The target was a bacterial DNA-binding transcriptional regulator of the PadR family.

Target sequence: MENKILRKLFLGFIHIHILYHADKEGIYGSWMLEELKGHGYDISAGTLYPILHQMEKDGLLYKKEIKVEGHIRKYYGATGQGVEVMKEARVKAYELFKEIK

Starting nanobody, numbered sequentially along the chain: QVQLVESGGGLVQAGGSLRLSCAASGSIDRIFFAGWYRQAPGKQRELVATITDDGRTNYADSVKGRFTISRDNAKNTVYLQMNSLKPEDTAVYYCRHLVEIRSEDYEYWGQGTQVTVSS

This is the structural model for those sequences.
Amino acid sequence: MENKILRKLFLGFIHIHILYHADKEGIYGSWMLEELKGHGYDISAGTLYPILHQMEKDGLLYKKEIKVEGHIRKYYGATGQGVEVMKEARVKAYELFKEIK
Amino acid sequence: QVQLVESGGGLVQAGGSLRLSCAASGSIDRIFFAGWYRQAPGKQRELVATITDDGRTNYADSVKGRFTISRDNAKNTVYLQMNSLKPEDTAVYYCRHLVEIRSEDYEYWGQGTQVTVSS
């Protein structure tokens, strides 16, 4: 059985990964799924896509439908509020790492 | 339709400077996101710099303090000022524009411009 606290932390880390990449270059959902798996997170599309949707509703991401070579792709970028949340999280993560290292 | 035309690449000595330009041909209403990416031989394409329509910028750590992205909305053109160039900056540089045309959003990439930095 996976530890409950670690699961909560990993979901929180996933939110910060999302904000970082959305701010830096924008994201498409399928690309974000592969990026997170590359970091060792065991996350499904069924978990990731609801997170993206909720973050948009919370005003941390904005969504656009981008036309690329006759296809439509869902794009997420970071809002100003999302950038501020990511910056606060970065400060806290850094301080935590320094304390427990 | 819309084409992105990169210019300003070339051969330069280490420590030198280049200014890349990426101009959109055709009618667009605005660029809401733009960036420069680069790909060195045998490597994956990597982000270099990005800029939003409200002017917020992001840079790869490897170029912070040396490169500056900027935009001229009247000309629908995005620039990359590259200073203190290093041989490690040698790559094909690609521009990317996310644009609005008549209330619809599109992504375009340029074909690339070679930057070669000699030691």
């Amino acid at each position: 059985m996976e530890n409950k606290i670690l699961r909560k932390l990993f979901l929180g880390f996933i939110h910060i990964h999302i904000l970082y990449h959305a701010d830096k270059e924008g994201i498409y959902g399928s690309w974000m799924l592969e990026e997170l798996k590359g970091h060792g997170y065991d996350i499904s599309a069924g978990t990731l896509y609801p997170i993206l949707h909720q973050m948009e509703k919370d005003g941390l991401l904005y969504k656009k439908e981008i036309k690329v070579e006759g296809h439509i792709r869902k794009y997420y970028g970071a809002t100003g509020q999302g950038v501020e949340v990511m910056k606060e999280a970065r400060v806290k993560a850094y301080e935590l790492f320094k304390e427990i290292k | 339709q819309v084409q992105l035309v990169e210019s300003g690449g070339g051969l330069v000595q280490a420590g030198g400077s280049l200014r890349l330009s990426c101009a959109a041909s055709g009618s667009i209403d605005r660029i809401f996101f733009a960036g420069w990416y680069r790909q060195a031989p045998g490597k994956q394409r990597e982000l270099v710099a990005t800029i939003t329509d409200d002017g917020r910028t992001n840079y790869a750590d490897s170029v912070k303090g040396r490169f500056t992205i900027s935009r001229d909305n009247a000309k629908n053109t995005v620039y990359l000022q590259m200073n203190s160039l290093k041989p490690e900056d040698t790559a094909v540089y690609y521009c990317r524009h996310l644009v609005e045309i008549r209330s619809e959003d599109y992504e375009y990439w340029g074909q690339g411009t070679q930057v070669t930095v000699s030691s």

All structures and binding outcomes here were model predictions, and experiments might show something different.

## F33E

The first variant carried F33E in CDR1, and its predicted binding was far weaker than that of the starting design, which remained the incumbent. F33 had packed against the target's K24 and E25, whereas the variant could not be placed reliably. Exchanging a hydrophobic ring for a negative charge beside E25 probably cost packing and added repulsion.

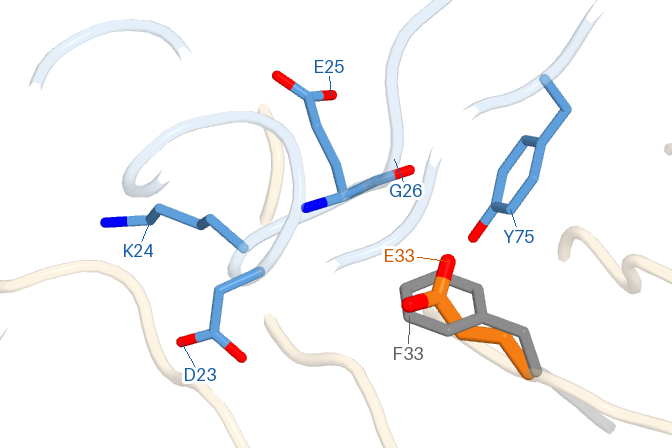
F33E, laid onto the earlier pose, is shown near target K24 and E25, with the old side chain gray, the new one orange and target residues blue. These views use one predicted model apiece and draw its polar contacts as dashes; the text counts only contacts that most of the models share.

## R30I

For predicted binding, R30I in CDR1 was detrimental, and it was dropped. R30 had sat close to the target's K64, another positive charge. Isoleucine removed that apparent clash, yet the variant's position on the target became uncertain. The contacts did not explain the loss.

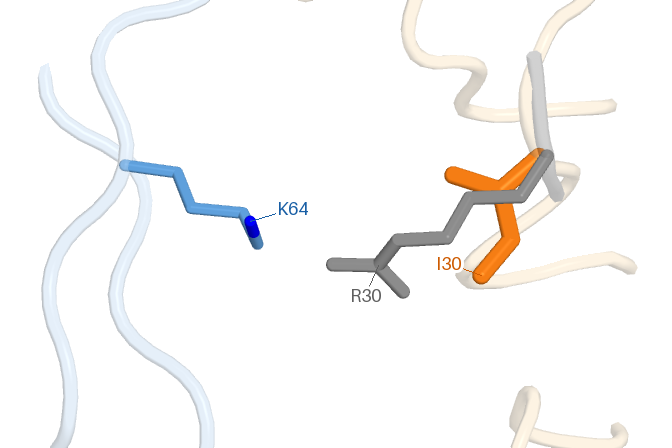
R30I is shown with target K64.

## D105N

With D105N in CDR3, the modelled complex seemed more tightly bound, and this variant became the incumbent. D105 had formed a salt bridge with the target's K64, packed against I66 and made a backbone-to-backbone hydrogen bond with K67. Asparagine kept the I66 and K67 contacts, packed against K64 instead of pairing charges with it, and hydrogen-bonded to the backbone of E65.

Unlike a carboxylate, an amide can donate a hydrogen bond. That bond to the target's strand may have been worth more than the salt bridge.

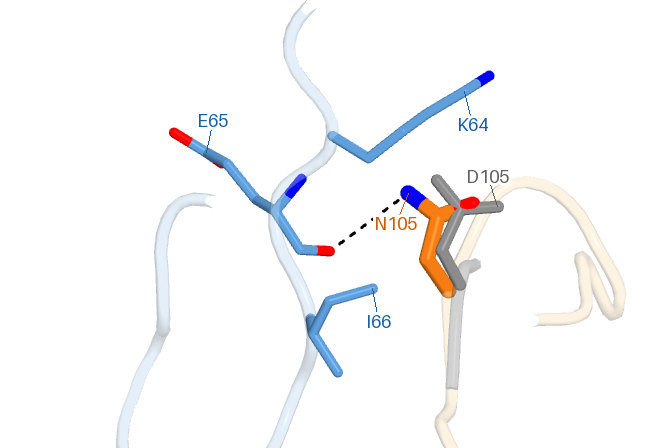
D105N is shown with target K64, E65 and I66.

## N58S and Y106V

Making N58S in CDR2 and Y106V in CDR3 was predicted to compromise binding, so neither was kept. N58 had hydrogen-bonded to the side chain and backbone of the target's D23. The shorter serine lost these bonds and bonded to K24 instead, while V106 packed against K67 as the tyrosine had. The binder's R56 also lost its contacts with target A78 and V83, although its E107 gained contacts with K67 and V68. A weaker grip around D23 was a plausible cause, but the replacements were not tested separately.

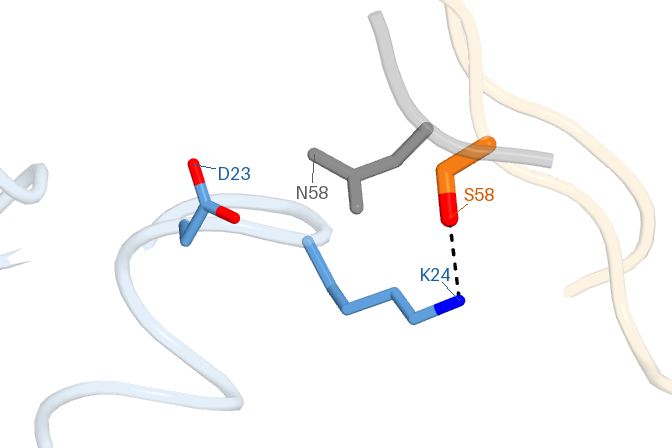
N58S is shown with target D23 and K24.

## R30K

After R30K, the binder was predicted to hold the target about as tightly as the incumbent, which stayed in place. Lysine lost arginine's proximity to the target's K64 and made no lasting contact. Together with R30I, this suggested that the position suited a long, charged side chain better than a branched hydrophobic one, for reasons not apparent at the interface.

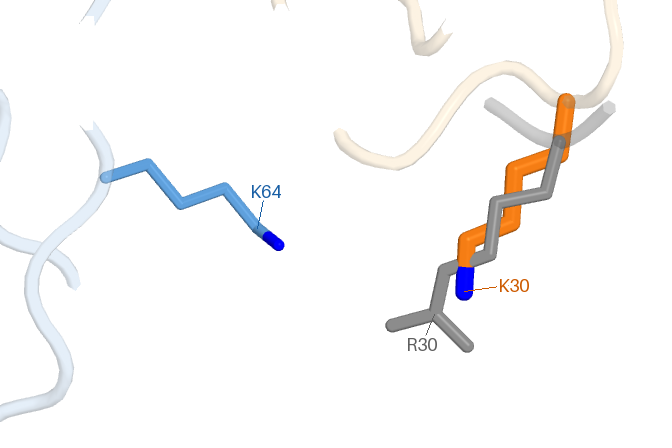
R30K is shown with target K64.

## N58D

The N58D variant lost a great deal of predicted affinity and was discarded. Aspartate gained a salt bridge with the target's K24, but gave up asparagine's hydrogen bonds to D23 and put a negative charge beside that acidic residue. The binder's R56 again lost contact with target A78 and V83. As with serine, bonding to K24 apparently could not make up for losing the bonds to D23.

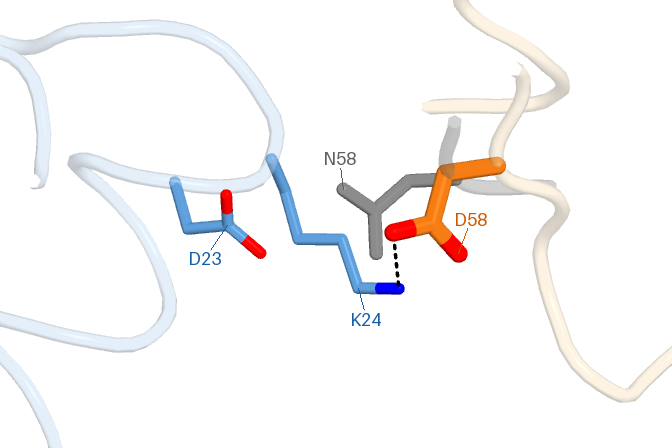
N58D is shown with target D23 and K24.

## Y106D

The next variant carried Y106D, and its computed binding was weaker than the incumbent's, so it was set aside. Tyrosine had packed against the target's K67, whereas aspartate only grazed I66 and K67 and formed no salt bridge. A lysine has a long hydrocarbon stem, and covering it with a ring seemed more useful here than offering an opposite charge.

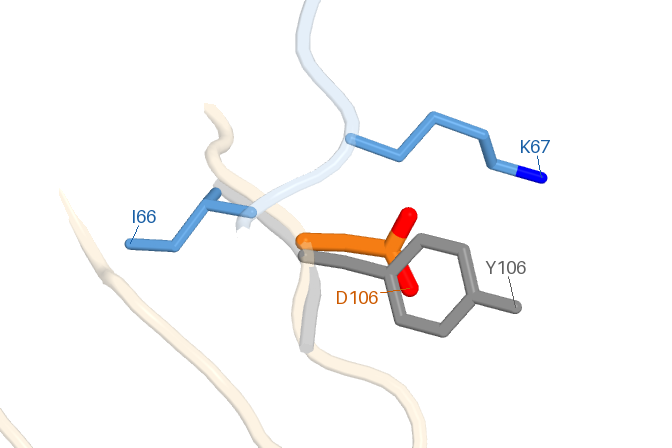
Y106D is shown with target I66 and K67.

## L98E

As far as predicted binding went, L98E in CDR3 was highly detrimental, and leucine stayed. L98 had rested against the target's Y75, but with glutamate no dependable binding arrangement emerged. A carboxylate was probably a poor substitute for a nonpolar group against that aromatic ring.

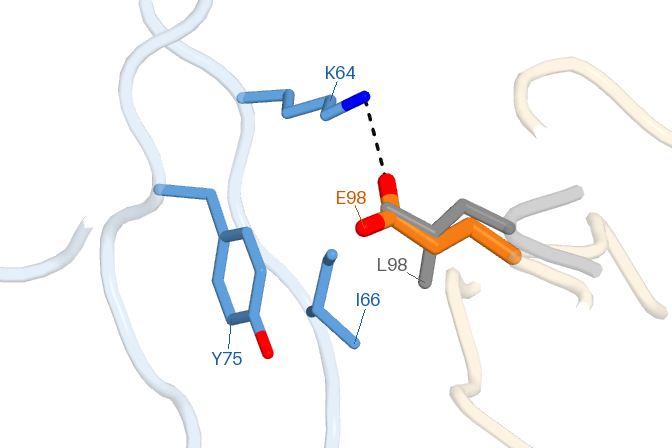
L98E is shown with target K64, I66 and Y75.

## F33E and R96L

With F33E and the CDR3 replacement R96L, the modelled complex seemed much more loosely bound, and both were rejected. In the incumbent, F33 packed against the target's E25 and R96 hydrogen-bonded to that residue's backbone. The variant's placement was too uncertain to assign contacts. F33E alone had already caused a large predicted loss, so little could be inferred about R96L.

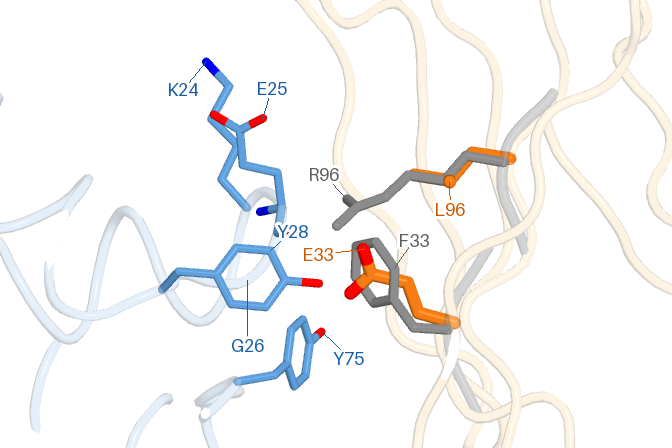
F33E and R96L, laid onto the earlier pose, are shown with target K24, E25, G26, Y28 and Y75.

## F33M and T52H

Making F33M together with T52H in CDR2 was predicted to improve binding, and the new incumbent carried both alongside D105N. Methionine preserved the packing against the target's E25. T52 had made no persistent contact, but the larger histidine packed against the target's D23 and hydrogen-bonded to its side chain and backbone. These added contacts offered a likely explanation, although no variant separated the contributions of the two replacements.

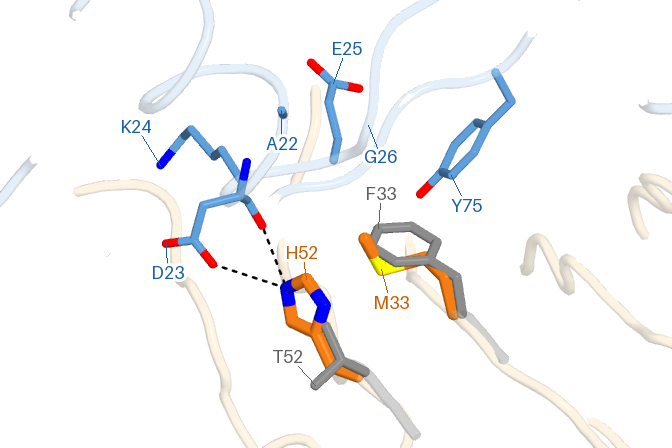
F33M and T52H are shown with target D23, K24 and E25.

## Y59D and L98V

After Y59D in CDR2 and L98V, the binder was expected to hold the target more loosely than the incumbent, and neither was retained. Position 59 made no stable contact before or after. Valine still packed against the target's Y75, but the binder's F32 lost contact with that ring and its M33 lost contact with E25. The shorter valine may have disturbed neighbouring packing, though an indirect effect of Y59D was also possible.

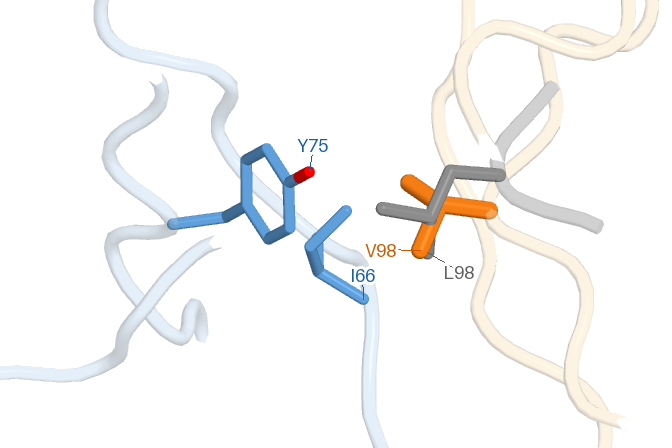
L98V is shown with target I66 and Y75.

## R96G and Y106F

The variant with R96G and Y106F lost predicted affinity and was not pursued. Phenylalanine packed against the target's K67 as tyrosine had, while glycine gave up arginine's hydrogen bond to the backbone of E25. The lost bond, and perhaps a more flexible CDR3, made R96G the likelier cause, but it was not tested alone.

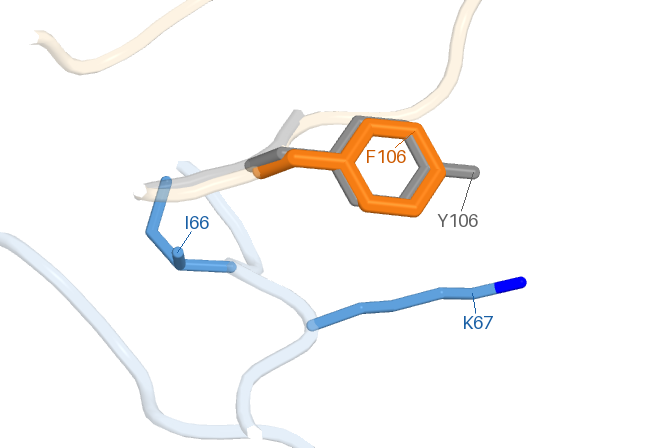
Y106F is shown with target I66 and K67.

## F32N and M33Y

This variant combined F32N and M33Y in CDR1, and its predicted binding was far weaker than the incumbent's, which left both out. F32 had packed against the target's K64 and Y75, whereas asparagine only brushed K64. Y33 kept the packing against target E25 and added a hydrogen bond to its backbone. Losing the ring at position 32 may have outweighed that bond, though the tyrosine could also have contributed to the loss.

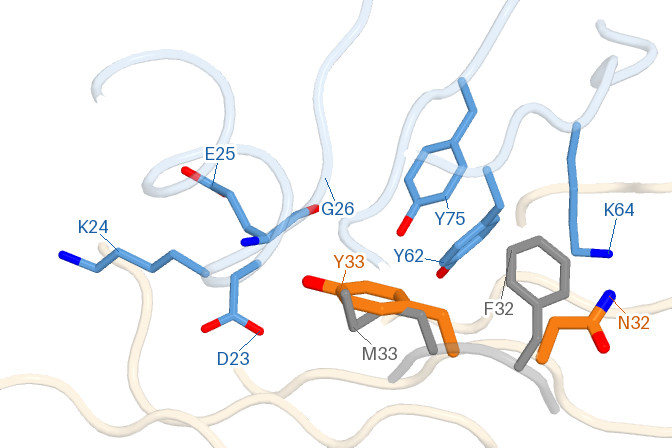
F32N and M33Y are shown with target E25, K64 and Y75.

## F32S and L98K

For predicted binding, F32S with L98K was strongly detrimental, and the incumbent stood. Serine lost the packing against the target's K64 and Y75. Lysine still lay against Y75, and also reached I66 and the backbone of E25. Other contacts shifted: the binder's R96 gained a salt bridge with target E25, while its H52 stopped packing against D23. The new contacts apparently could not compensate for making both hydrophobic neighbours of Y75 polar, though the share of each replacement was unclear.

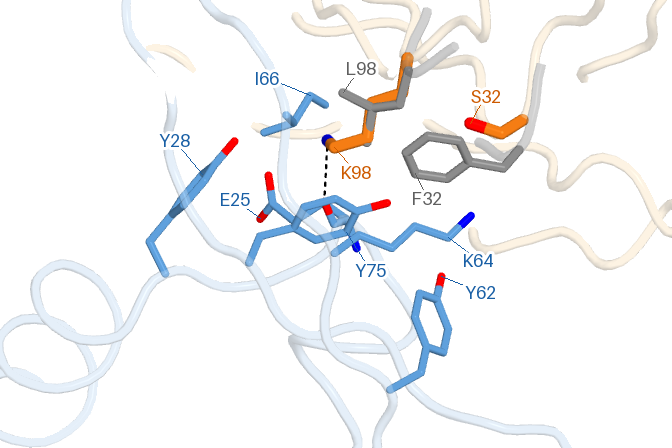
F32S and L98K are shown with target E25, K64, I66 and Y75.

## R56H and Y59F

With R56H and Y59F in CDR2, the modelled complex seemed more loosely bound, so neither was carried forward. R56 had formed a salt bridge with the target's D23, hydrogen-bonded to the backbone of A78 and packed against V83. Histidine managed only a hydrogen bond to D23, and the binder's H52 lost some of its hold on that residue. F59 made just glancing contact with target K24. Arginine's reach and charge were probably missed, although Y59F could not be excluded as a cause.

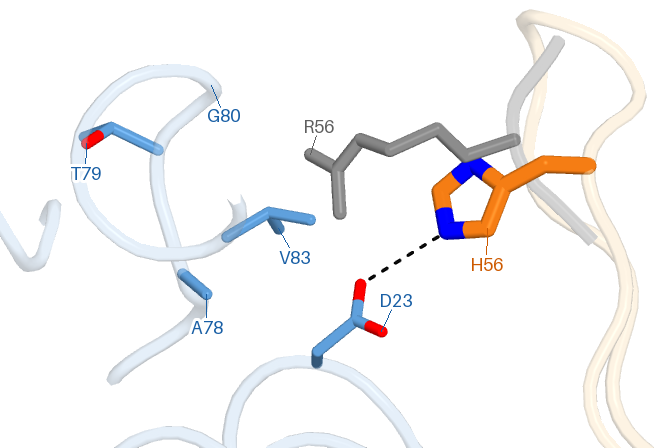
R56H is shown with target D23, A78 and V83.

## Y59W and N105Q

Making Y59W and N105Q was predicted to compromise binding, and both were dropped. Position 59 still had no lasting contact. Glutamine kept asparagine's contacts with the target's K64, I66 and K67, but lost the hydrogen bond to the backbone of E65. Its extra methylene may have misplaced the amide, in keeping with the D105N result, though the bulky tryptophan might also have mattered.

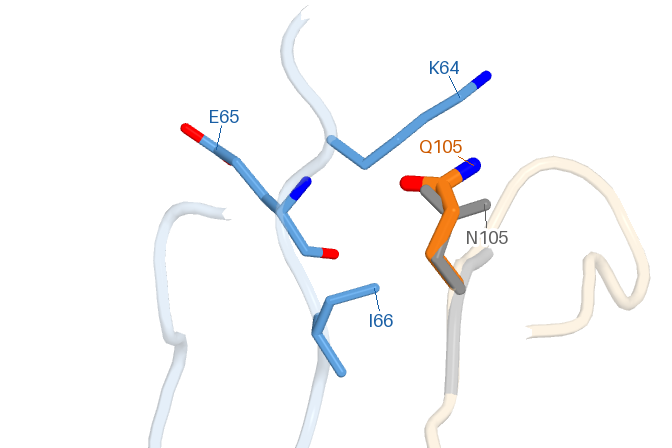
N105Q is shown with target K64, E65 and I66.

## The resulting design

The best design carried F33M, T52H and D105N. It was predicted to bind far better than the starting nanobody, with moderate confidence in the modelled interface.

Final sequence: QVQLVESGGGLVQAGGSLRLSCAASGSIDRIFMAGWYRQAPGKQRELVATIHDDGRTNYADSVKGRFTISRDNAKNTVYLQMNSLKPEDTAVYYCRHLVEIRSENYEYWGQGTQVTVSS

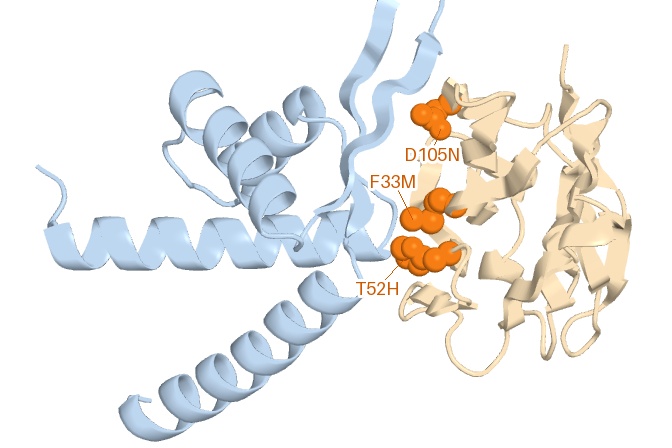
The whole final complex is shown with the target pale blue, the binder pale orange and the side chains that differ from the start as orange spheres.

## What the predictions favored

Around the target's D23, the predictions favored hydrogen-bond donors with enough reach: the binder's H52, N58 and R56, the last also extending to target A78 and V83. At the target's E25, they favored nonpolar packing from M33 or F33 and a backbone hydrogen bond from R96. The framework residues Y37 and L47, along with T50 in CDR2, also met this part of the target but were never varied.

At the target's Y75 and K64, the preferred binder residues were the hydrophobic F32 and L98. Along the strand from K64 to K67, the predictions favored a short neutral amide at binder position 105 and a ring at 106. The untested binder residues E104 and E107 added a salt bridge to target K67 and a hydrogen bond to Y28. Several of these preferences rested on paired replacements and were correspondingly less certain.

The main things to avoid were acidic side chains at binder positions 33, 58, 98 and 106, small polar residues at 32, and isoleucine at 30. Even beside this target's lysines, the predictions generally favored packing and well-placed hydrogen bonds over an added negative charge.